The target is a type-4 uracil-DNA glycosylase from candidate division BRC1 bacterium SM23_51, a member of an enzyme family that removes uracil from DNA. The site is a mostly helical surface with a short stretch of loop, mixing hydrophobic and charged side chains.

Target sequence: MCSLAPARTQTVFGVGNTQTDLVFVGEAPGYHEDIQGKPFVGRAGALLTDMIRAMGFEREDVFICNIIKCRPPGNRDPRPDEMKACEPFLKRQIELIKPKVICALGRYAIQSLLRDTTPISKLRGKWRTYHGIALMPTFHPAYLLRNDSQKRNAWEDLKAVMAKLAED

Starting design, a 77-residue minibinder: QSFLLRILERFLRIFEKKTGKKGKFKKHMRRLKKLSEDEIDDVMFNFGFRNNNKDDEDSEERFQRALEAILERAEEQ

Co-folded model of the target and the binder:
Amino acid sequence: MCSLAPARTQTVFGVGNTQTDLVFVGEAPGYHEDIQGKPFVGRAGALLTDMIRAMGFEREDVFICNIIKCRPPGNRDPRPDEMKACEPFLKRQIELIKPKVICALGRYAIQSLLRDTTPISKLRGKWRTYHGIALMPTFHPAYLLRNDSQKRNAWEDLKAVMAKLAED
Amino acid sequence: QSFLLRILERFLRIFEKKTGKKGKFKKHMRRLKKLSEDEIDDVMFNFGFRNNNKDDEDSEERFQRALEAILERAEEQ
């Protein structure tokens, strides 16, 4: 059980296609996600929806989830022990879906999945692996909303994902 | 360049399916095929990252506005 359980309104496990080649992993639910029980439904989620459509998918064609399944109290950043406690749930989701590509969104998702504290500016855009599955680190949509200059870099990362998905 | 054009075709198919407006797909595709690789990249980037939608605009409205902008761009060729 995630240590955040007493503070949450709902558990946010993920939404979308559980038989997909592409999974997006963010860090934690926000206020709107906690109320609705669905990941990425606020302004950052709207941007993510547009990004997915630019890749030629509908949101329901992919799977979207977070490292942390419950909203942290006060919407604070998740602690390392909280991320570690939720990791087995994420690992199980990935094992069942068996995607071709994981797209990790933002610092905490990347650090949790890769166990690597290298700055995201150095990690993004470079292929890594998570339990044998290709992983592309990129900026979180919430960061992009505040940092327009980085949107082109994120687009390059997504084009690389599209190219990987097109491989045999 | 056909890679990004295939993605743009999927984008148009999504719009067609959601709106039920099927009569213009072939015409739209003919116009879109005139775009260069750089132009396709730019329009897809603008849709995906600089679609300045207000929270009250639904996804169909965003798609329609984006499609109109893409087709206008293609007509300039």

All structures and binding effects here come from computation, not from experiment. Each variant is made from the working design, the best so far, and compared with it.

With F49→V + R62→E in place, the binder is predicted to bind far less readily. Binder F49, on helix 3, nestles among target M51, L144, K151, A154, W155 and L158, whereas valine reaches only K151 and W155. On helix 4, R62→E removes a salt bridge to target D50. Either loss could outweigh a new backbone hydrogen bond between binder G48 and target M51.

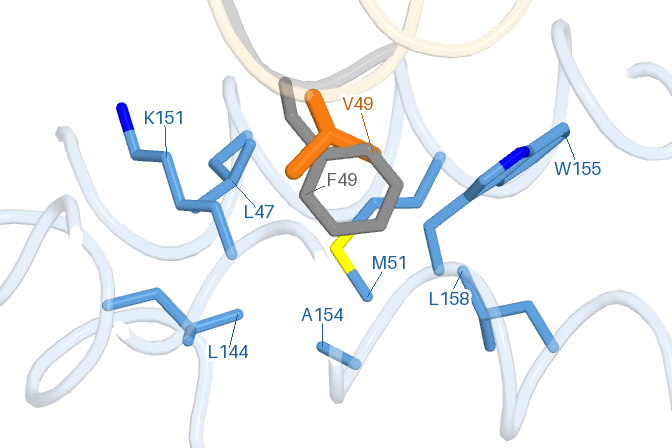
F49→V, with the old side chain gray, the new one orange, and target residues including M51, K151 and W155 blue. In every panel, a dashed line is a polar contact in that particular model; the text counts only contacts that most of the models share.

The F45→Y + F63→N variant is likely to bind far less avidly than the working design. Binder F45, on helix 3, lies against target K151, R152 and W155, and binder F63, on helix 4, rests on target R53. The variant cannot be placed reliably on the target. Losing the ring beside R53 may be the cost, though the changes are not separated here.

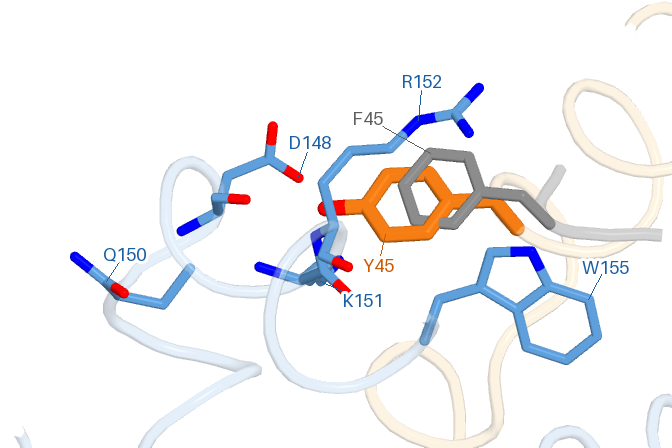
F45→Y, overlaid on the earlier pose, beside target K151, R152 and W155.

For I7→K + R10→I + D41→K, predicted affinity falls sharply. On binder helix 1, I7 touches target M55 and M162, and R10 hydrogen-bonds to the backbone of target G56. Binder D41, on helix 3, forms salt bridges with target R152 and K159. No dependable complex emerges, plausibly because one lysine meets hydrophobic methionines and the other faces positive charges.

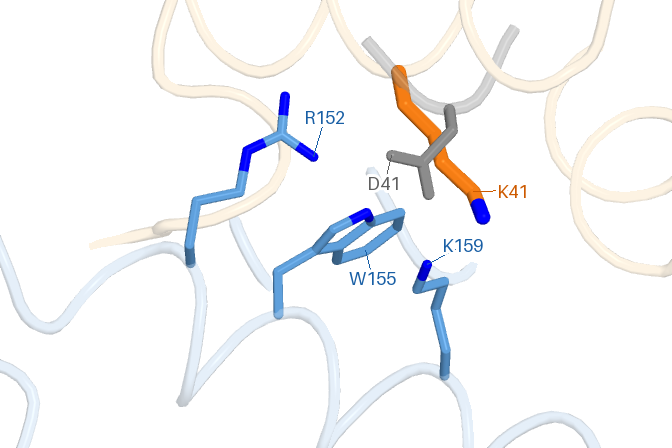
D41→K, overlaid on the earlier pose, with target R152, W155 and K159.

Next comes R10→I + G48→K + F49→N, and modelled binding deteriorates badly. Binder G48 only grazes target L47, D50, M51 and A54, where a lysine may not fit, and asparagine is a small, polar substitute for the F49 ring. With the variant's position uncertain, these remain inferences.

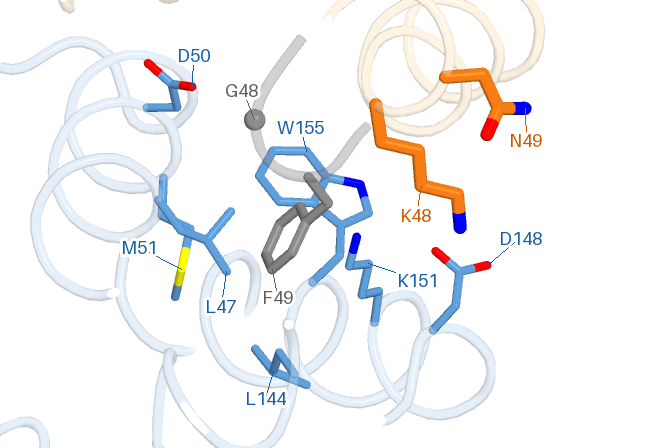
G48→K + F49→N, overlaid on the earlier pose, near target D50, M51 and W155.

With F11→N + F49→K, the binder is expected to bind much less avidly. It gives up one ring on helix 1, against target R53, and another in the pocket by target M51 and W155. No clear binding mode results; a charged lysine probably suits that greasy pocket poorly.

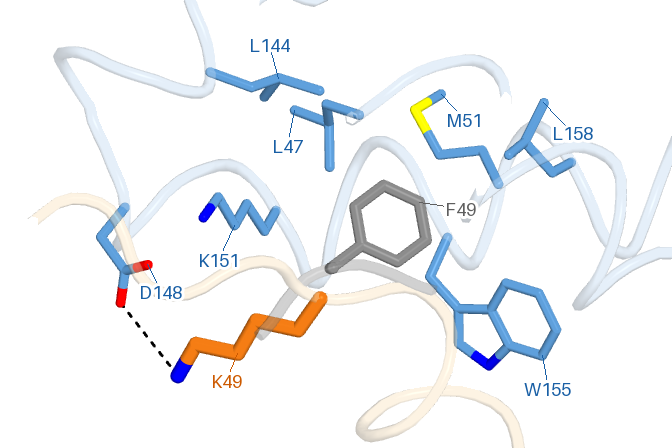
F49→K among target M51, L144, W155 and L158.

Given K18→R + F45→Y, the binder is predicted to bind about as before. Arginine keeps the salt bridge from binder helix 1 to target E58, and tyrosine covers target K151, R152 and W155 as phenylalanine does. Both preserve the local chemistry, and the starting sequence remains the working design.

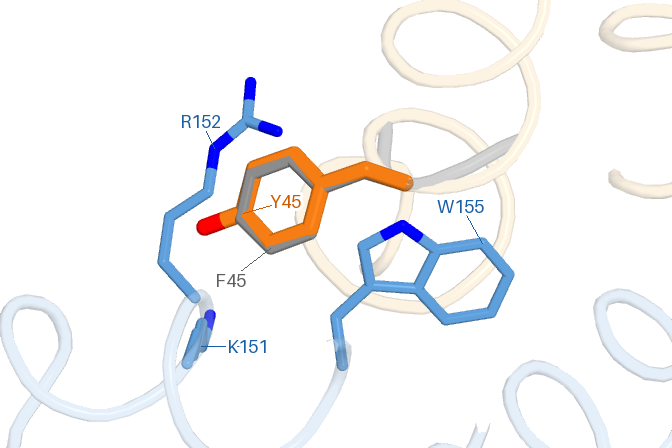
F45→Y against target K151, R152 and W155.

The F3→L + I7→T + F45→Y variant is expected to bind more avidly than the working design. Binder L3 still touches target M162 and A163, T7 still meets target M55 and M162, and Y45 keeps its neighbours. Elsewhere, binder S59 gains a hydrogen bond to target R53. Such similar contacts do not reveal which change helps, and all three are carried forward.

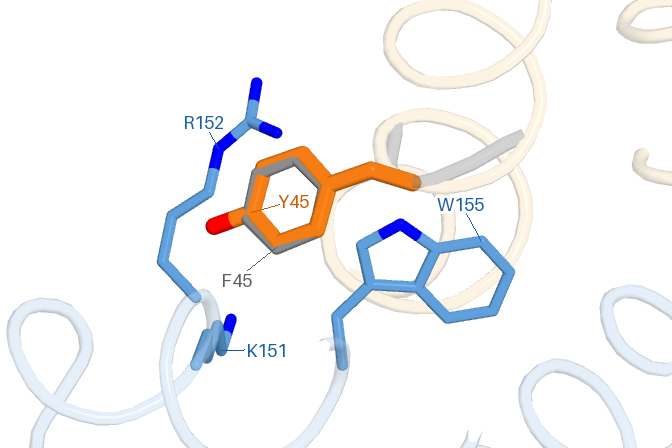
F45→Y with target K151, R152 and W155.

For Y45→H + E60→D, computed affinity drops steeply, leaving no trustworthy placement. Histidine offers a smaller, more polar ring to the surface around target W155. Binder E60, on helix 4, forms a salt bridge with target R53 that the shorter aspartate may struggle to make.

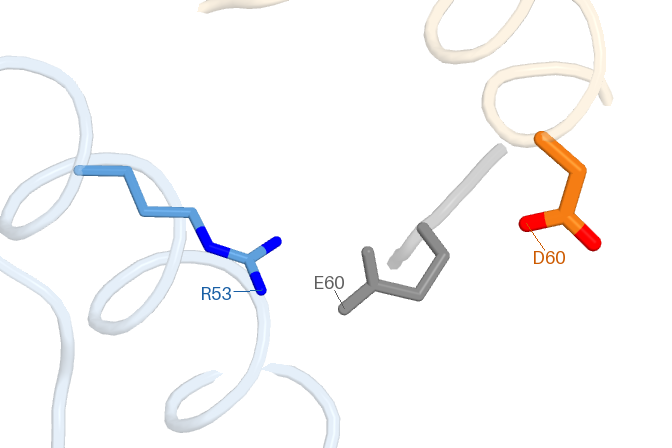
E60→D, overlaid on the earlier pose, beside target R53.

Under L3→E + F49→Y + F63→Q, predicted binding deteriorates severely. The complex is unresolved, but each change brings polarity to a packing contact: a charge by target M162 and A163, a hydroxyl in the pocket by target M51, and an amide by target R53. Any of them could be responsible.

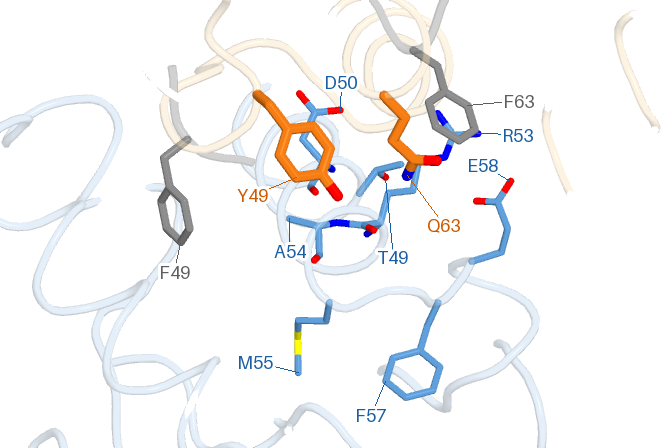
F49→Y + F63→Q, overlaid on the earlier pose, with target D50, R53 and A54.

With F47→Q + G48→A, the binder is predicted to bind less avidly. Binder F47, on helix 3, spans target D50, R53 and A54, while glutamine keeps only A54. The new alanine meets target M51. Meanwhile, binder F49 trades target L144 and L158 for L47, and binder R50 loses its salt bridge to target D148, suggesting a less favorable seating.

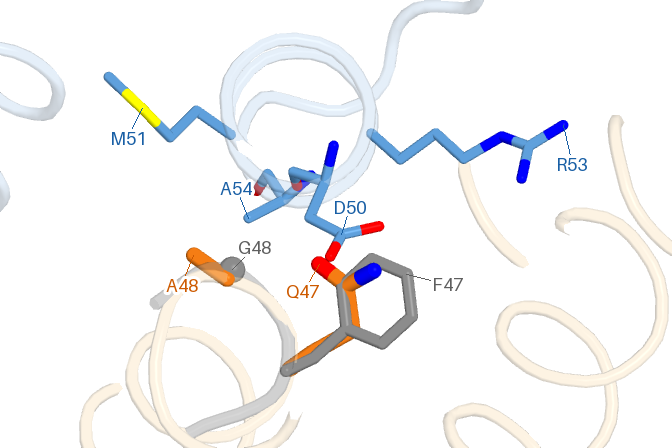
F47→Q + G48→A beside target D50, M51, R53 and A54.

Carrying F11→R + M44→L, the binder is modelled to bind more readily. Binder F11 by now only brushes target R53 and G56. Arginine lies against both, hydrogen-bonds to the backbone of target F57 and forms a salt bridge with target E58, despite the like charge of R53. On helix 3, leucine keeps methionine's contact with target W155 but loses A54. The new polar bonds may explain the gain, though neither change is tested alone. Both join the working design.

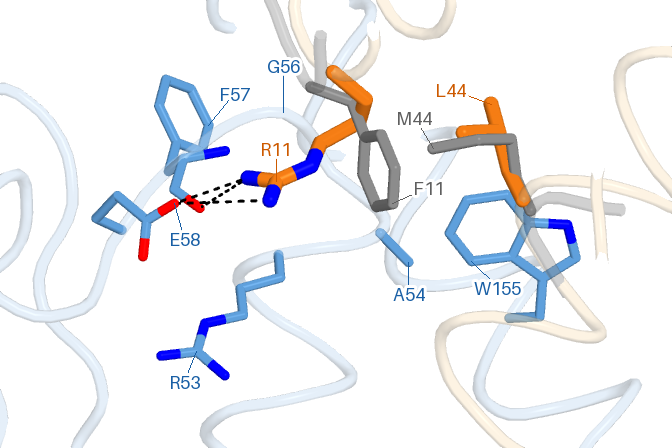
F11→R + M44→L with target R53, F57, E58 and W155.

The N46→D + N52→D + R62→E variant is expected to bind far less avidly, and finds no convincing position. Binder N46, on helix 3, and N52, in a loop, have no lasting target contacts, but R62 pairs with target D50. Reversing that charge is a plausible culprit, as both variants with R62→E fare badly.

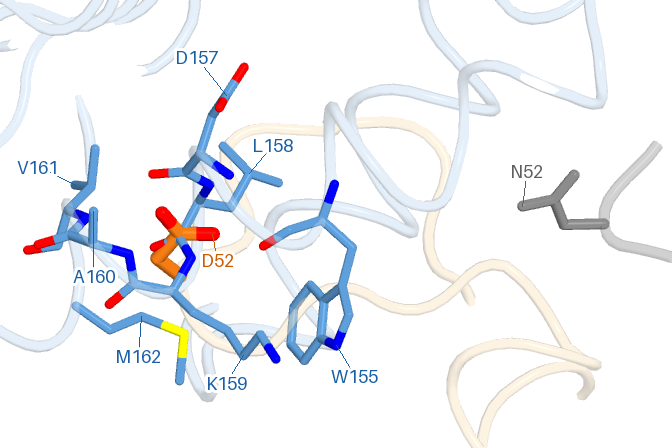
N52→D, overlaid on the earlier pose, with target W155, K159 and M162.

For K18→Q + D41→N + F49→Y, predicted affinity falls a long way. The first two changes remove the charges that pair with target E58, R152 and K159, and the third again adds a hydroxyl to the pocket ring. Without a reliable structure, the blame cannot be divided.

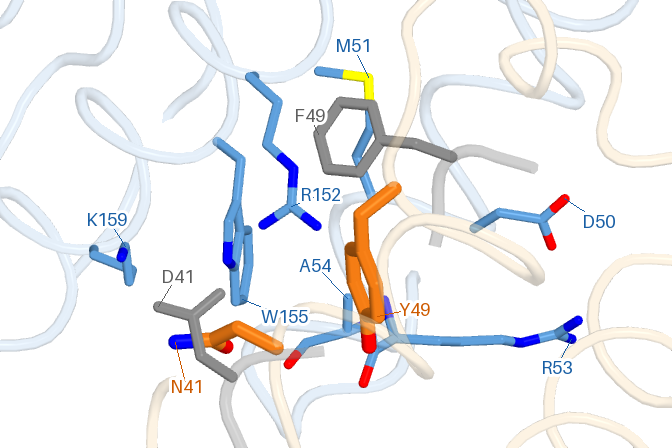
D41→N + F49→Y, overlaid on the earlier pose, with target M51, R152, W155 and K159.

After N52→D + N53→S, computed binding is essentially unchanged. Neither binder loop position holds a steady target contact before or after, which probably explains the indifference. The working design stays as it is.

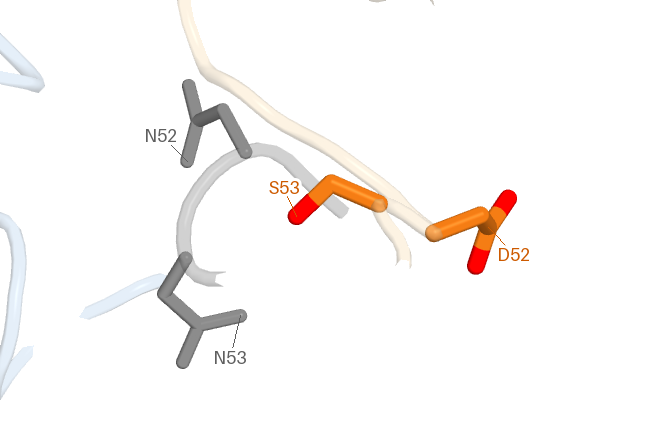
N52→D + N53→S, with the old binder overlaid on the new pose and no target residue close enough to draw.

With Y45→F + G48→A, the binder is expected to bind much as before. Either ring covers target K151, R152 and W155, and alanine, like glycine, only skims the surface by target M51. Binder F49 gains target L47 and loses A54. The changes are not kept, but alanine's tolerance here hints that F47→Q was the costlier half of the earlier pair.

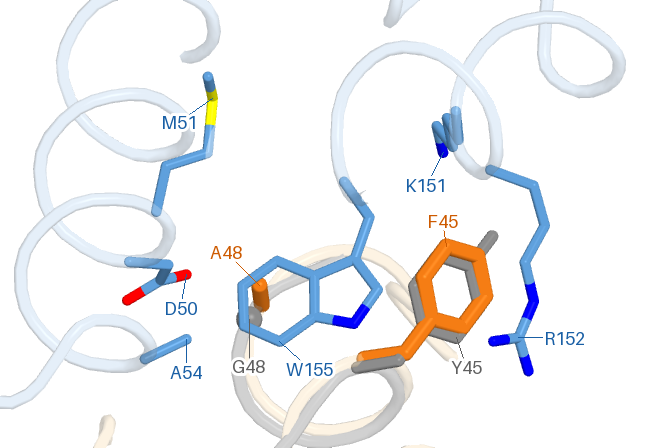
Y45→F + G48→A near target M51, A54, R152 and W155.

The best design overall carries F3→L + I7→T + F11→R + M44→L + F45→Y. It is predicted to bind far better than the start, with a confidently modelled interface.

Final sequence: QSLLLRTLERRLRIFEKKTGKKGKFKKHMRRLKKLSEDEIDDVLYNFGFRNNNKDDEDSEERFQRALEAILERAEEQ

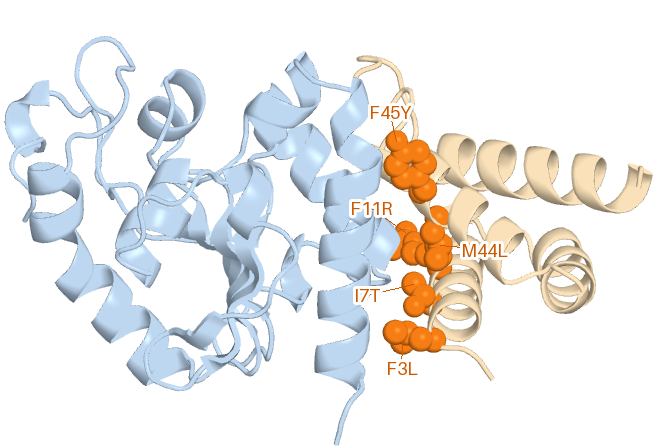
The final complex, with the target pale blue, the binder pale orange, and side chains that differ from the start as orange spheres.

The predictions favor a binder that presents aromatic rings along helix 3: phenylalanine at 49 for the pocket by target M51, W155 and L158, phenylalanine or tyrosine at 45 against target K151, R152 and W155, and phenylalanine at 47 over target R53 and A54. Leucine suits position 44, and a small residue suits 48. On helix 1, L3 and T7 are enough to cover the patch around target M162.

Around that core, they favor complementary charges: binder D41 and D42 facing target R152, R11 and a positive residue at 18 facing target E58, and R62 facing target D50. Binder loop positions 52 and 53 appear more forgiving. The things to avoid, with the caution that every variant combines changes, are shrinking F49 or making it polar, swapping the rings at 47 and 63 for amides, and neutralizing or reversing the salt bridges.